# Fitting a nanobody to a Sphingomonas STAS/SEC14 protein

How does a binder grip a surface where leucine, methionine and proline lie beside charged arginine and lysine? It has to shield the greasy groups from water while leaving the charges and backbone amides with partners. That was the problem posed by our target, a STAS/SEC14 domain-containing protein from Sphingomonas.

The target sequence: MYDVSFDHDAQLLAIRWHRIFTPDEVVAYTRDVMRQFLAAHFRPGYRLMIDMSACGPQAQETLAALAQHMGPFPKASRIAIVAISAVLRGQVRRVMTQSYMRLFDDAAAARGWVVE

The starting nanobody: QVQLQESGGGLVQPGGSLRLSCSASGSTSRIYIMGWYRQALGKQRELVANILRDGVSSYIDSVKGRFTISRDNAKNMVYLQMNSLKPEDTAVYFCNAWLGGFNDDSDNYEYWGQGTQVTVSS

Backbone model:
Amino acid sequence: MYDVSFDHDAQLLAIRWHRIFTPDEVVAYTRDVMRQFLAAHFRPGYRLMIDMSACGPQAQETLAALAQHMGPFPKASRIAIVAISAVLRGQVRRVMTQSYMRLFDDAAAARGWVVE
Amino acid sequence: QVQLQESGGGLVQPGGSLRLSCSASGSTSRIYIMGWYRQALGKQRELVANILRDGVSSYIDSVKGRFTISRDNAKNMVYLQMNSLKPEDTAVYFCNAWLGGFNDDSDNYEYWGQGTQVTVSS
Repeated sequence: MYDVSFDHDAQLLAIRWHRIFTPDEVVAYTRDVMRQFLAAHFRPGYRLMIDMSACGPQAQETLAALAQHMGPFPKASRIAIVAISAVLRGQVRRVMTQSYMRLFDDAAAARGWVVE
Repeated sequence: QVQLQESGGGLVQPGGSLRLSCSASGSTSRIYIMGWYRQALGKQRELVANILRDGVSSYIDSVKGRFTISRDNAKNMVYLQMNSLKPEDTAVYFCNAWLGGFNDDSDNYEYWGQGTQVTVSS
């Protein structure tokens, strides 16, 4: 469903989504990522990359679940999202309004920026 | 702004117990993870325990089975019950709170209390 990696040298949490999530899967996802975050001894101020290049548009109930359960997640200093679908990019852009957040269509470019 | 205030430190004999308290006040609605850290003289500050809003907790190995972190969300309080205290537990203990936030424009990531001294000595 997704892969999670921690790069301690770059202070990077990298997540790759292999498919779209249901609302119940969002709940399980956010709990699992939080558990791994704490076990990896990460702290607020980390770098976040989410690669959604394999994903299409997300259902509205899934977006609502993401907003509810990711809001409590520790604050990142930079957030890069990789998305290819035009509809998905529009969905993501609506919530990424701050200068520390950027949308990409290329994973290598995203990784290069988020770790700077 | 969030303010954290620790209390409950003191001098105790080896094998004794102490209970630390941390009161959070101010704009606390976005605090989802709280924890205790400690700093012994001449050492780096280290994690002791974290607790999520839902009560899920974690501990460093050296305190597992002896320390218990808990929280009362209605009172914005976090506690650290310290049992079977050892001289190695002597340190200043700091309360910590992490801000949650997606799309938050503040420069704040976390808050710290002022610390409370715990001394384990015969």

Every structure and outcome here was predicted by computer, and none was checked by experiment. Numbering runs sequentially along each chain, without an antibody scheme.

At the start, the binder's CDR3 loop made most of the contacts, helped by CDR1 and framework Tyr37. Each trial made substitutions in the current lead, the best binder up to that point.

## Trial 1: Gly100 to Leu, Asn103 to Gln

We began in CDR3, with Gly100 to Leu and Asn103 to Gln. The glycine had grazed target Gly71, Pro72 and Phe73, and the asparagine the stretch around target Gln98. The pair was predicted to weaken binding. Leu100 rested against target Pro72, while Gln103 found no lasting partner. Perhaps the loop needed glycine's flexibility, though neither change was isolated.

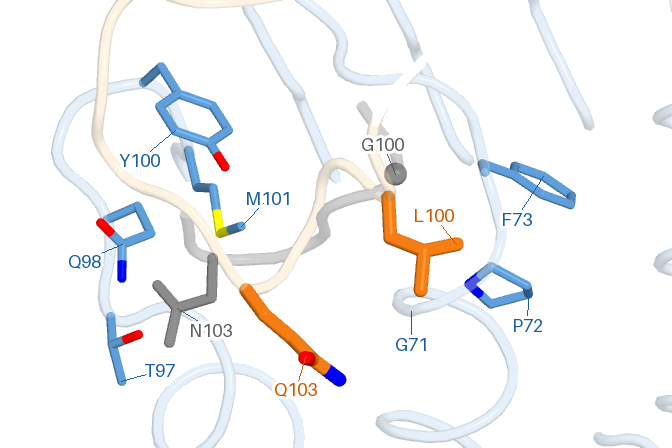
Gly100 to Leu and Asn103 to Gln near target Pro72 and Gln98, with old side chains gray, new ones orange and target residues blue. Throughout, dashed lines are the polar contacts of just the one model drawn; the text goes by what most predictions agree on, which may be fewer bonds.

## Trial 2: Ser106 to Trp, Glu110 to Ala

Ser106 to Trp changed a residue with a backbone hydrogen bond to target Lys75, and Glu110 to Ala one salt-bridged to target Arg43. This binder was predicted to stick far worse than the current lead. Trp106 kept the backbone bond, but Arg43 lost both the bridge and its hydrogen bond with binder Tyr37, probably the main cost.

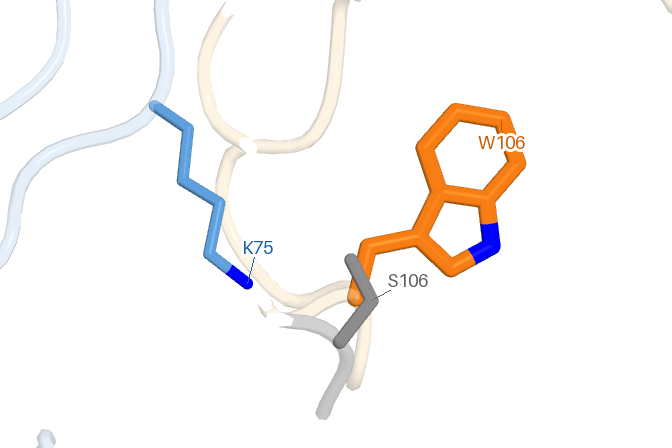
Ser106 to Trp beside target Lys75.

## Trial 3: Thr28 to Val

Thr28 to Val altered a CDR1 residue with no consistent target contact. The modelled complex held together less tightly than the current lead's. Valine made no lasting contact either, although binder Tyr32 gained one with target Met34. The contacts did not explain this result.

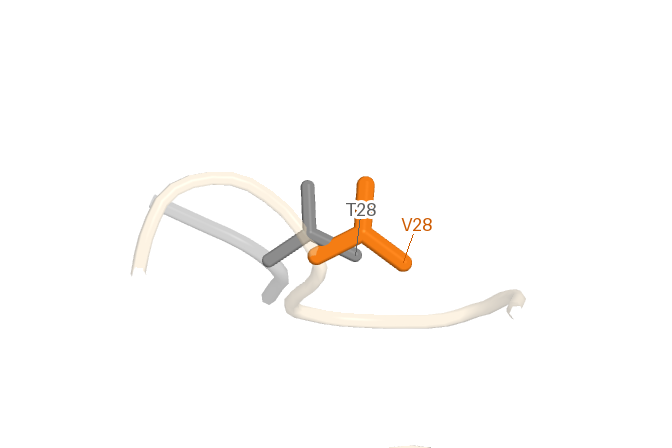
Thr28 to Val, with no target residue near enough to draw.

## Trial 4: Phe102 to Gln, Tyr109 to Phe

Next came Phe102 to Gln and Tyr109 to Phe. Phe102 had leaned on target strand residues Ile79 and Met101, and Tyr109 on target Pro44, Gly45, Lys75 and Ser77. The variant was predicted to be about as good a binder as the current lead, which we kept. Gln102 met target Gly71, and Phe109 retained the tyrosine's neighbours, suggesting that the hydroxyl mattered little.

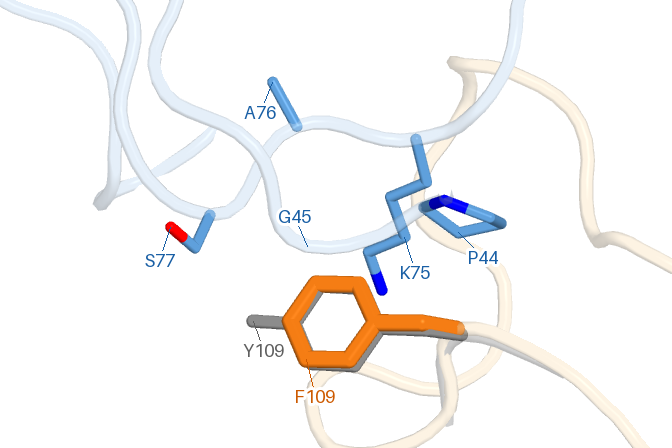
Tyr109 to Phe among target Pro44, Gly45, Lys75 and Ser77.

## Trial 5: Phe102 to Leu, Asp104 to Gly

Phe102 to Leu replaced that same ring, while Asp104 to Gly replaced a residue with a salt bridge to target Lys75 and backbone hydrogen bonds to target Lys75 and Tyr100. The computed interaction was weaker than the current lead's. Leu102 touched target Met70 and bonded through the backbone to target Tyr100, but Gly104 only brushed the aspartate's partners. Losing those polar links may have outweighed the gains.

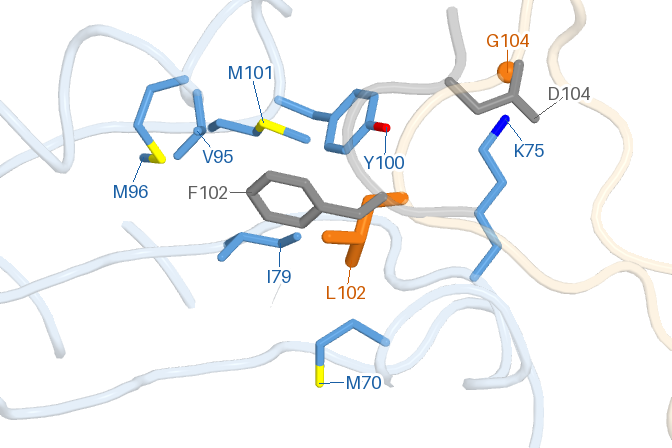
Phe102 to Leu and Asp104 to Gly near target Met70, Lys75, Ile79 and Tyr100.

## Trial 6: Gly101 to Trp, Asn103 to Ser

We then tried Gly101 to Trp with Asn103 to Ser. The glycine's backbone had hydrogen-bonded to those of target Gly71 and Phe73; the asparagine's contacts were faint. These substitutions were predicted to strengthen binding, and both were carried forward.

Trp101 kept the backbone pairing, settled among target Leu48, Met70, Gly71, Phe73 and Ile79, and hydrogen-bonded to target Tyr46 and the Pro74 backbone. Ser103 merely skimmed target Gln98. Filling a hydrophobic pocket was a plausible explanation, but the credit belonged to the pair.

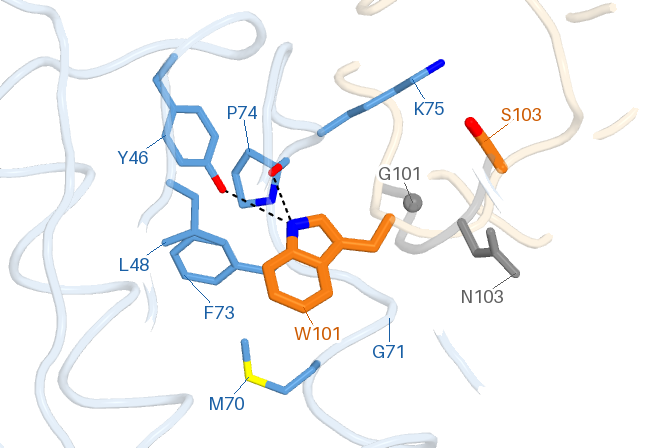
Gly101 to Trp and Asn103 to Ser with target Tyr46, Leu48, Met70 and Phe73.

## Trial 7: Trp98 to Val, Gly100 to Glu

Trp98 to Val shrank a side chain lying against target Phe37, Leu38, Arg43, Pro44 and Pro74. Gly100 to Glu added a charge where glycine had grazed target Gly71, Pro72, Phe73 and Lys75. This binder was expected to stick far worse than the current lead. It could not be placed reliably on the target, so no contacts were available to explain why.

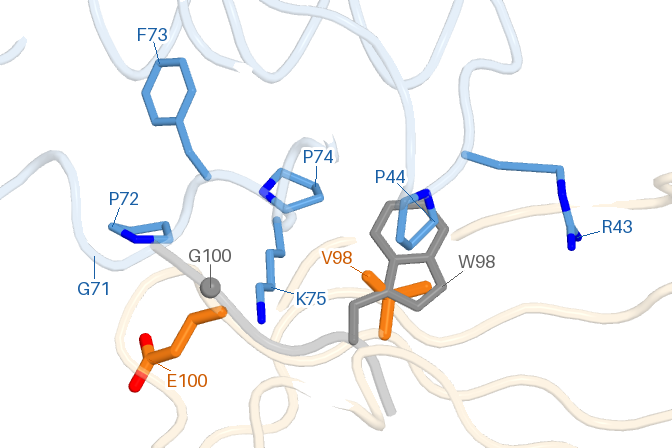
Trp98 to Val and Gly100 to Glu with target Arg43, Pro44, Pro72 and Pro74.

## Trial 8: Tyr32 to His, Ile33 to Leu

In CDR1, Tyr32 to His and Ile33 to Leu changed the residues touching target Pro72 and Met34, respectively. The predicted complex was much less tight than the current lead's. His32 stayed on Pro72, but Leu33 moved to target Leu38 and Pro74. Binder Tyr37 and Trp101 lost their hydrogen bonds to target Arg43 and Tyr46, so local reshaping may have disturbed the wider fit.

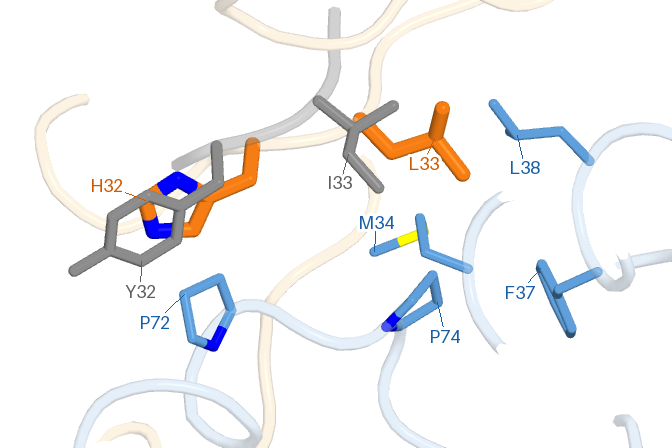
Tyr32 to His and Ile33 to Leu near target Met34, Leu38, Pro72 and Pro74.

## Trial 9: Leu99 to Phe, Gly100 to Leu

Leu99 to Phe enlarged a residue paired backbone to backbone with target Lys75, and Gly100 to Leu one lightly touching the target's Pro72 region. Versus the current lead, this was predicted to be a far weaker binder. The new side chains pressed against Lys75 and Pro72, but binder Trp101 lost its backbone bond to target Gly71. The extra bulk may have strained the loop.

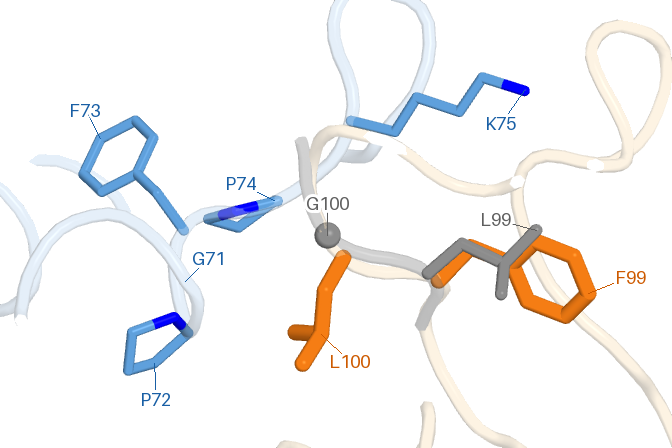
Leu99 to Phe and Gly100 to Leu along target Gly71 through Lys75.

## Trial 10: Trp98 to Val, Ser103 to Phe

Trp98 to Val returned, now with Ser103 to Phe. The tryptophan had covered the patch around target Leu38 and Pro44, while the serine scarcely reached target Gln98. The computed interaction was stronger than the current lead's, and this variant took over.

The binder shifted. Val98 touched target Pro44 and Pro74, while Phe103 lay on target helix residues Ala67, Met70 and Gly71. Binder Ile33 and Asn50 reached target Leu38, and binder Leu47 met target His41. Meanwhile, Trp101 let go of target Tyr46 and Leu48, and Leu99 lost its backbone bond to target Lys75. The new packing presumably repaid these losses. Because Val98 had also appeared in a much poorer design, its accompanying substitution evidently mattered.

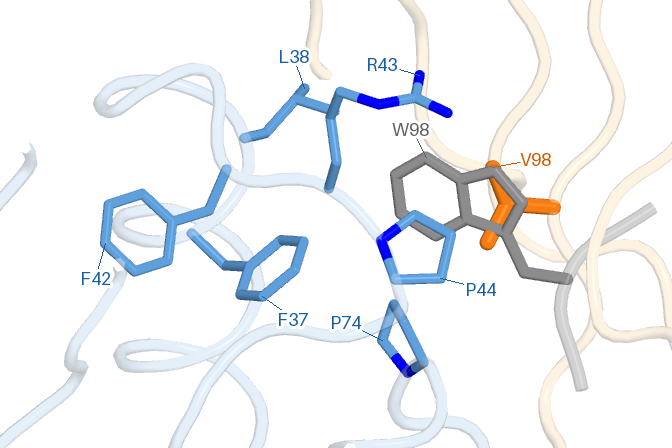
Trp98 to Val amid target Phe37, Leu38, Pro44 and Pro74.

## Trial 11: Ser106 to Asp

Ser106 to Asp put an acid where serine had a backbone hydrogen bond to target Lys75. It was predicted to leave binding about unchanged and was not kept. Asp106 held no steady contact, while binder Trp101 regained its backbone bond to target Gly71. A nearby opposite charge apparently did not guarantee a salt bridge.

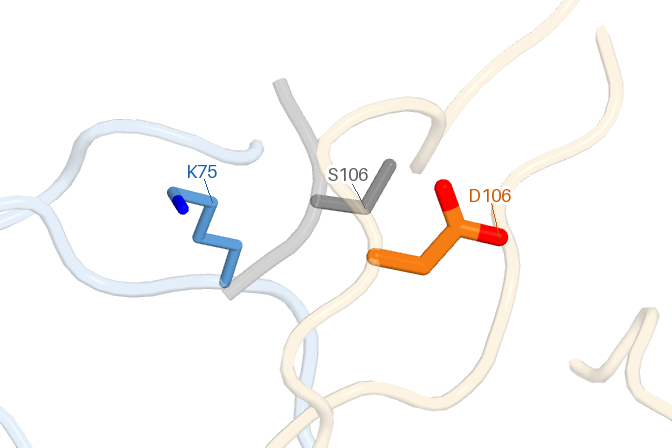
Ser106 to Asp beside target Lys75.

## Trial 12: Tyr109 to Ser

Tyr109 to Ser removed a ring resting on target Pro44 and Lys75. This binder was predicted to stick about as well as the current lead, which stayed. Ser109 hardly reached either residue. Binder Trp101 gained contacts around target Phe73 as Phe102 lost some, so rearrangement within CDR3 may have compensated.

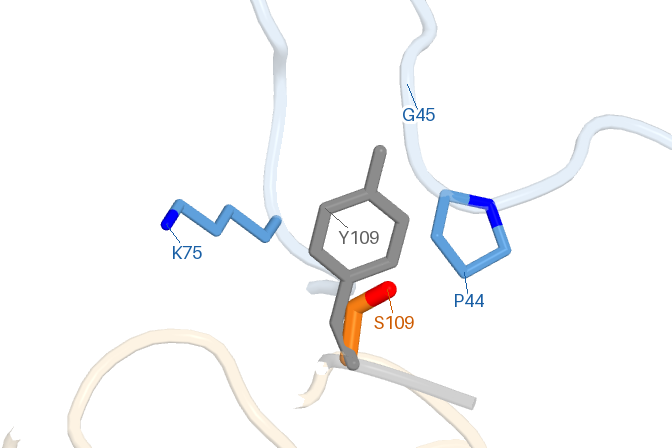
Tyr109 to Ser near target Pro44, Gly45 and Lys75.

## Trial 13: Glu110 to Gly

Glu110 to Gly removed a side chain that salt-bridged to target Arg43 and lay against target Pro44. The modelled complex was far less tight than the current lead's. Gly110 had no stable partner, and binder Tyr37 again lost its bond to Arg43. Echoing the alanine variant, this single substitution suggested that the carboxylate organised a polar network around the arginine.

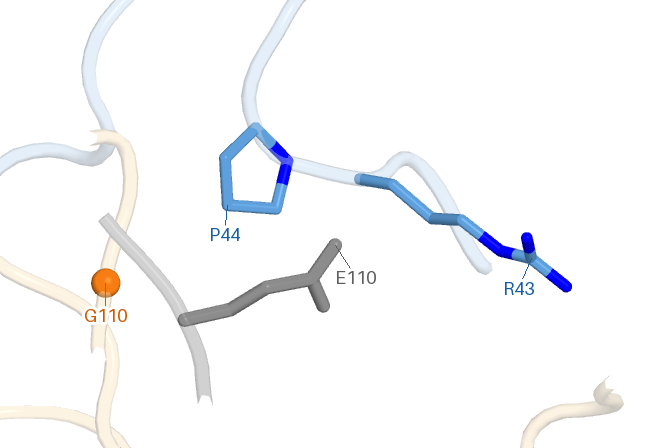
Glu110 to Gly beside target Arg43 and Pro44.

## Trial 14: Ser57 to Thr

In CDR2, Ser57 to Thr added a methyl group to a residue just brushing target Leu38. Against the current lead, this was predicted to be much the weaker binder. Thr57 made no lasting contact, and its neighbour Ser58 lost its packing against target Leu38 and hydrogen bond to target His41. Ser57 may have served to position that neighbour.

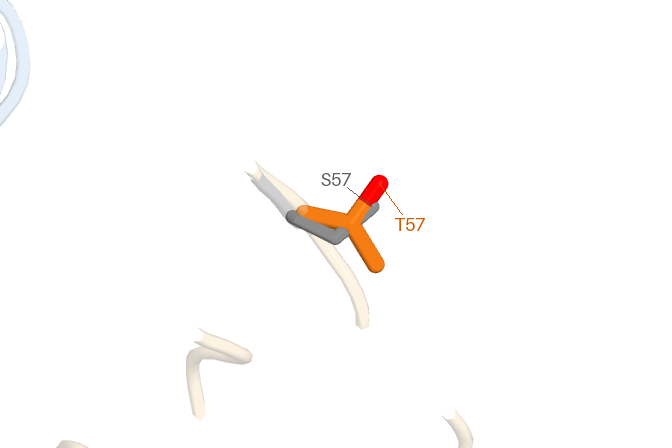
Ser57 to Thr, with the old binder laid onto the new pose and no target residue near enough to draw.

## Trial 15: Trp101 to His, Ser106 to Tyr

Trp101 to His and Ser106 to Tyr changed residues that now made only backbone hydrogen bonds, to target Phe73 and Lys75 respectively. The computed interaction roughly matched that of the current lead, which remained. Both bonds survived, suggesting that the large ring at binder position 101 had become dispensable since the shift.

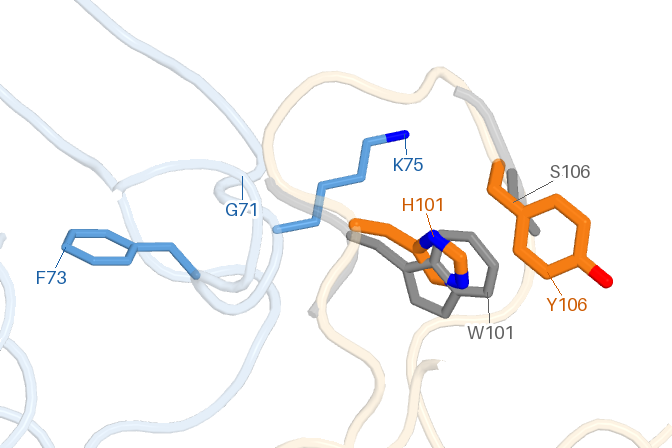
Trp101 to His and Ser106 to Tyr with target Gly71, Phe73 and Lys75.

## Trial 16: Leu99 to Pro

Leu99 to Pro altered a residue in only glancing contact with target Phe73 and Pro74. It was predicted to strengthen binding and was carried forward. Pro99 touched them just as lightly, and binder Phe102 lost a backbone bond to target Gly71, so the contacts offered no explanation. Proline restricts backbone rotation and might have held CDR3 nearer its bound shape.

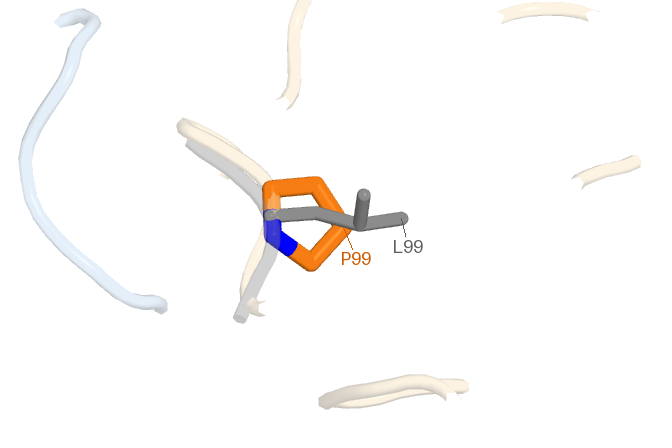
Leu99 to Pro, with no target residue near enough to draw.

## Trial 17: Ile33 to Arg, Val98 to Phe

Ile33 to Arg replaced a side chain nestled among target Met34, Phe37, Leu38 and Pro74, and Val98 to Phe one against target Pro44 and Pro74. This binder was expected to stick far worse than the current lead. Phe98 retained both prolines, but Arg33 kept only Met34. The binder shifted, losing contacts with target Leu38 and His41 while its Asp54 gained a salt bridge to target Arg31. Charge probably suited the greasy patch poorly, though the added ring may have contributed.

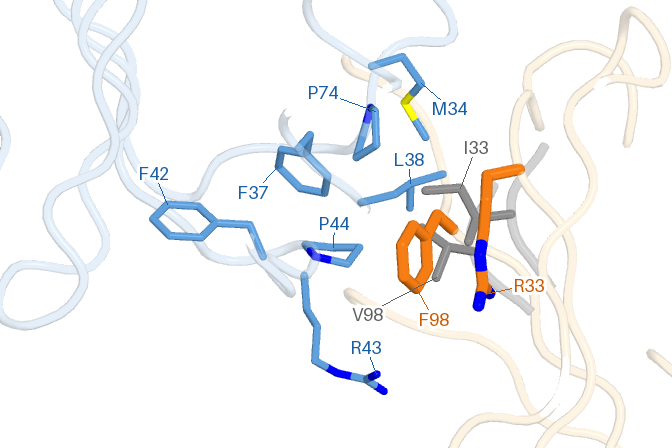
Ile33 to Arg and Val98 to Phe with target Met34, Leu38, Pro44 and Pro74.

## Trial 18: Ser57 to Gly, Gly100 to Asn

Ser57 to Gly and Gly100 to Asn changed residues skimming target Leu38 and the Pro72 region, respectively. The predicted complex was much looser than the current lead's. Asn100 leaned on Pro72, Gly57 had no steady contact, and binder Ser58 again released target Leu38 and His41. Either substitution could have altered a loop's preferred shape.

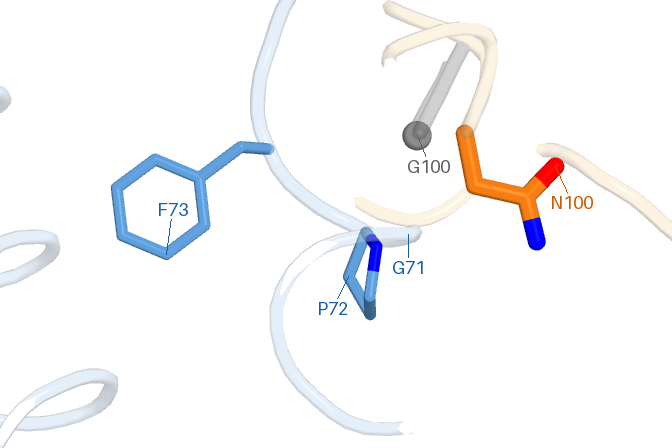
Gly100 to Asn beside target Gly71, Pro72 and Phe73.

## Trial 19: Tyr32 to Leu, Ser58 to Lys

Tyr32 to Leu replaced the ring on target Pro72, and Ser58 to Lys a residue hydrogen-bonded to target His41 and the Leu38 backbone. Versus the current lead, the variant was predicted to be a far weaker binder. Leu32 spread across target Met34, Pro72, Phe73 and Pro74. Lys58 lay against target Leu38 and Ala39 without serine's hydrogen bonds, a plausible but unisolated cause of the drop.

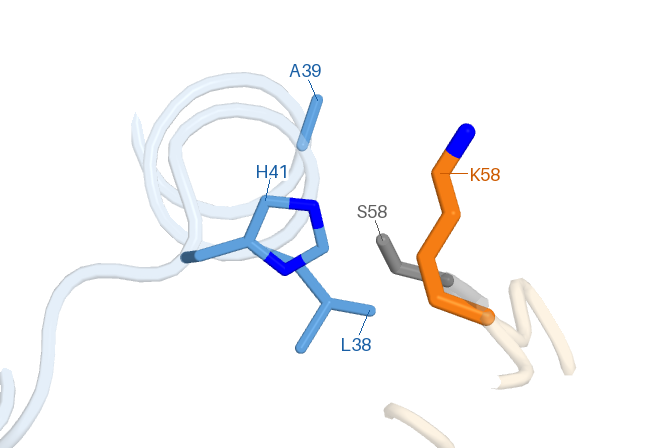
Ser58 to Lys near target Leu38, Ala39 and His41.

## What this target wants from a binder

The best design came from trial 16 and was predicted to bind far better than the start. Its net substitutions were Trp98 to Val, Leu99 to Pro, Gly101 to Trp and Asn103 to Phe.

The final sequence: QVQLQESGGGLVQPGGSLRLSCSASGSTSRIYIMGWYRQALGKQRELVANILRDGVSSYIDSVKGRFTISRDNAKNMVYLQMNSLKPEDTAVYFCNAVPGWFFDDSDNYEYWGQGTQVTVSS

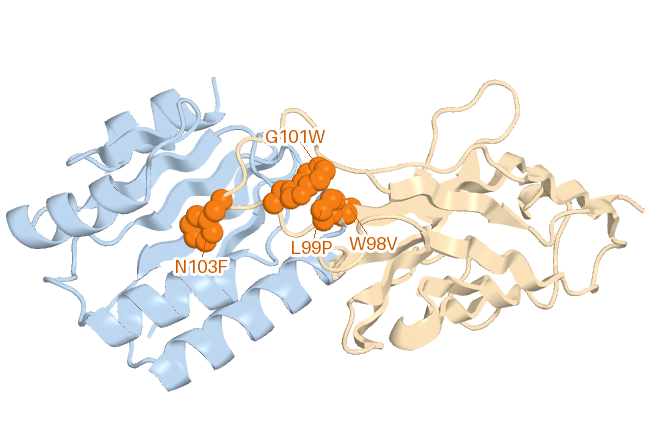
The final complex, target pale blue and binder pale orange, with side chains that differ from the start as orange spheres.

The predictions favored hydrophobic packing framed by well-placed polar groups. In the final model, binder Phe102 occupied the pocket lined by target Leu48, Met70, Phe73 and Ile79, Phe103 covered the adjoining helix, and the CDR3 backbone paired with target Phe73. Nonpolar Ile33 and Leu52 on the binder covered target Met34 and Leu38, while compact Val98 met target Pro44 and Pro74.

Among polar groups, the predictions favored binder Glu110 and Tyr37 around target Arg43, and a small hydroxyl at binder position 58 for target His41 and the Leu38 backbone. They also favored binder Ser57, Pro99 and probably Gly100, perhaps for loop shape, although Gly100 was never changed alone. Binder positions 106 and 109, and 101 after the shift, tolerated change.

The models argued against removing the acid facing target Arg43 or disturbing the CDR2 serines and, less certainly, against charge at binder position 33 or bulk at 100. Extra packing alone was no assurance of tighter predicted binding.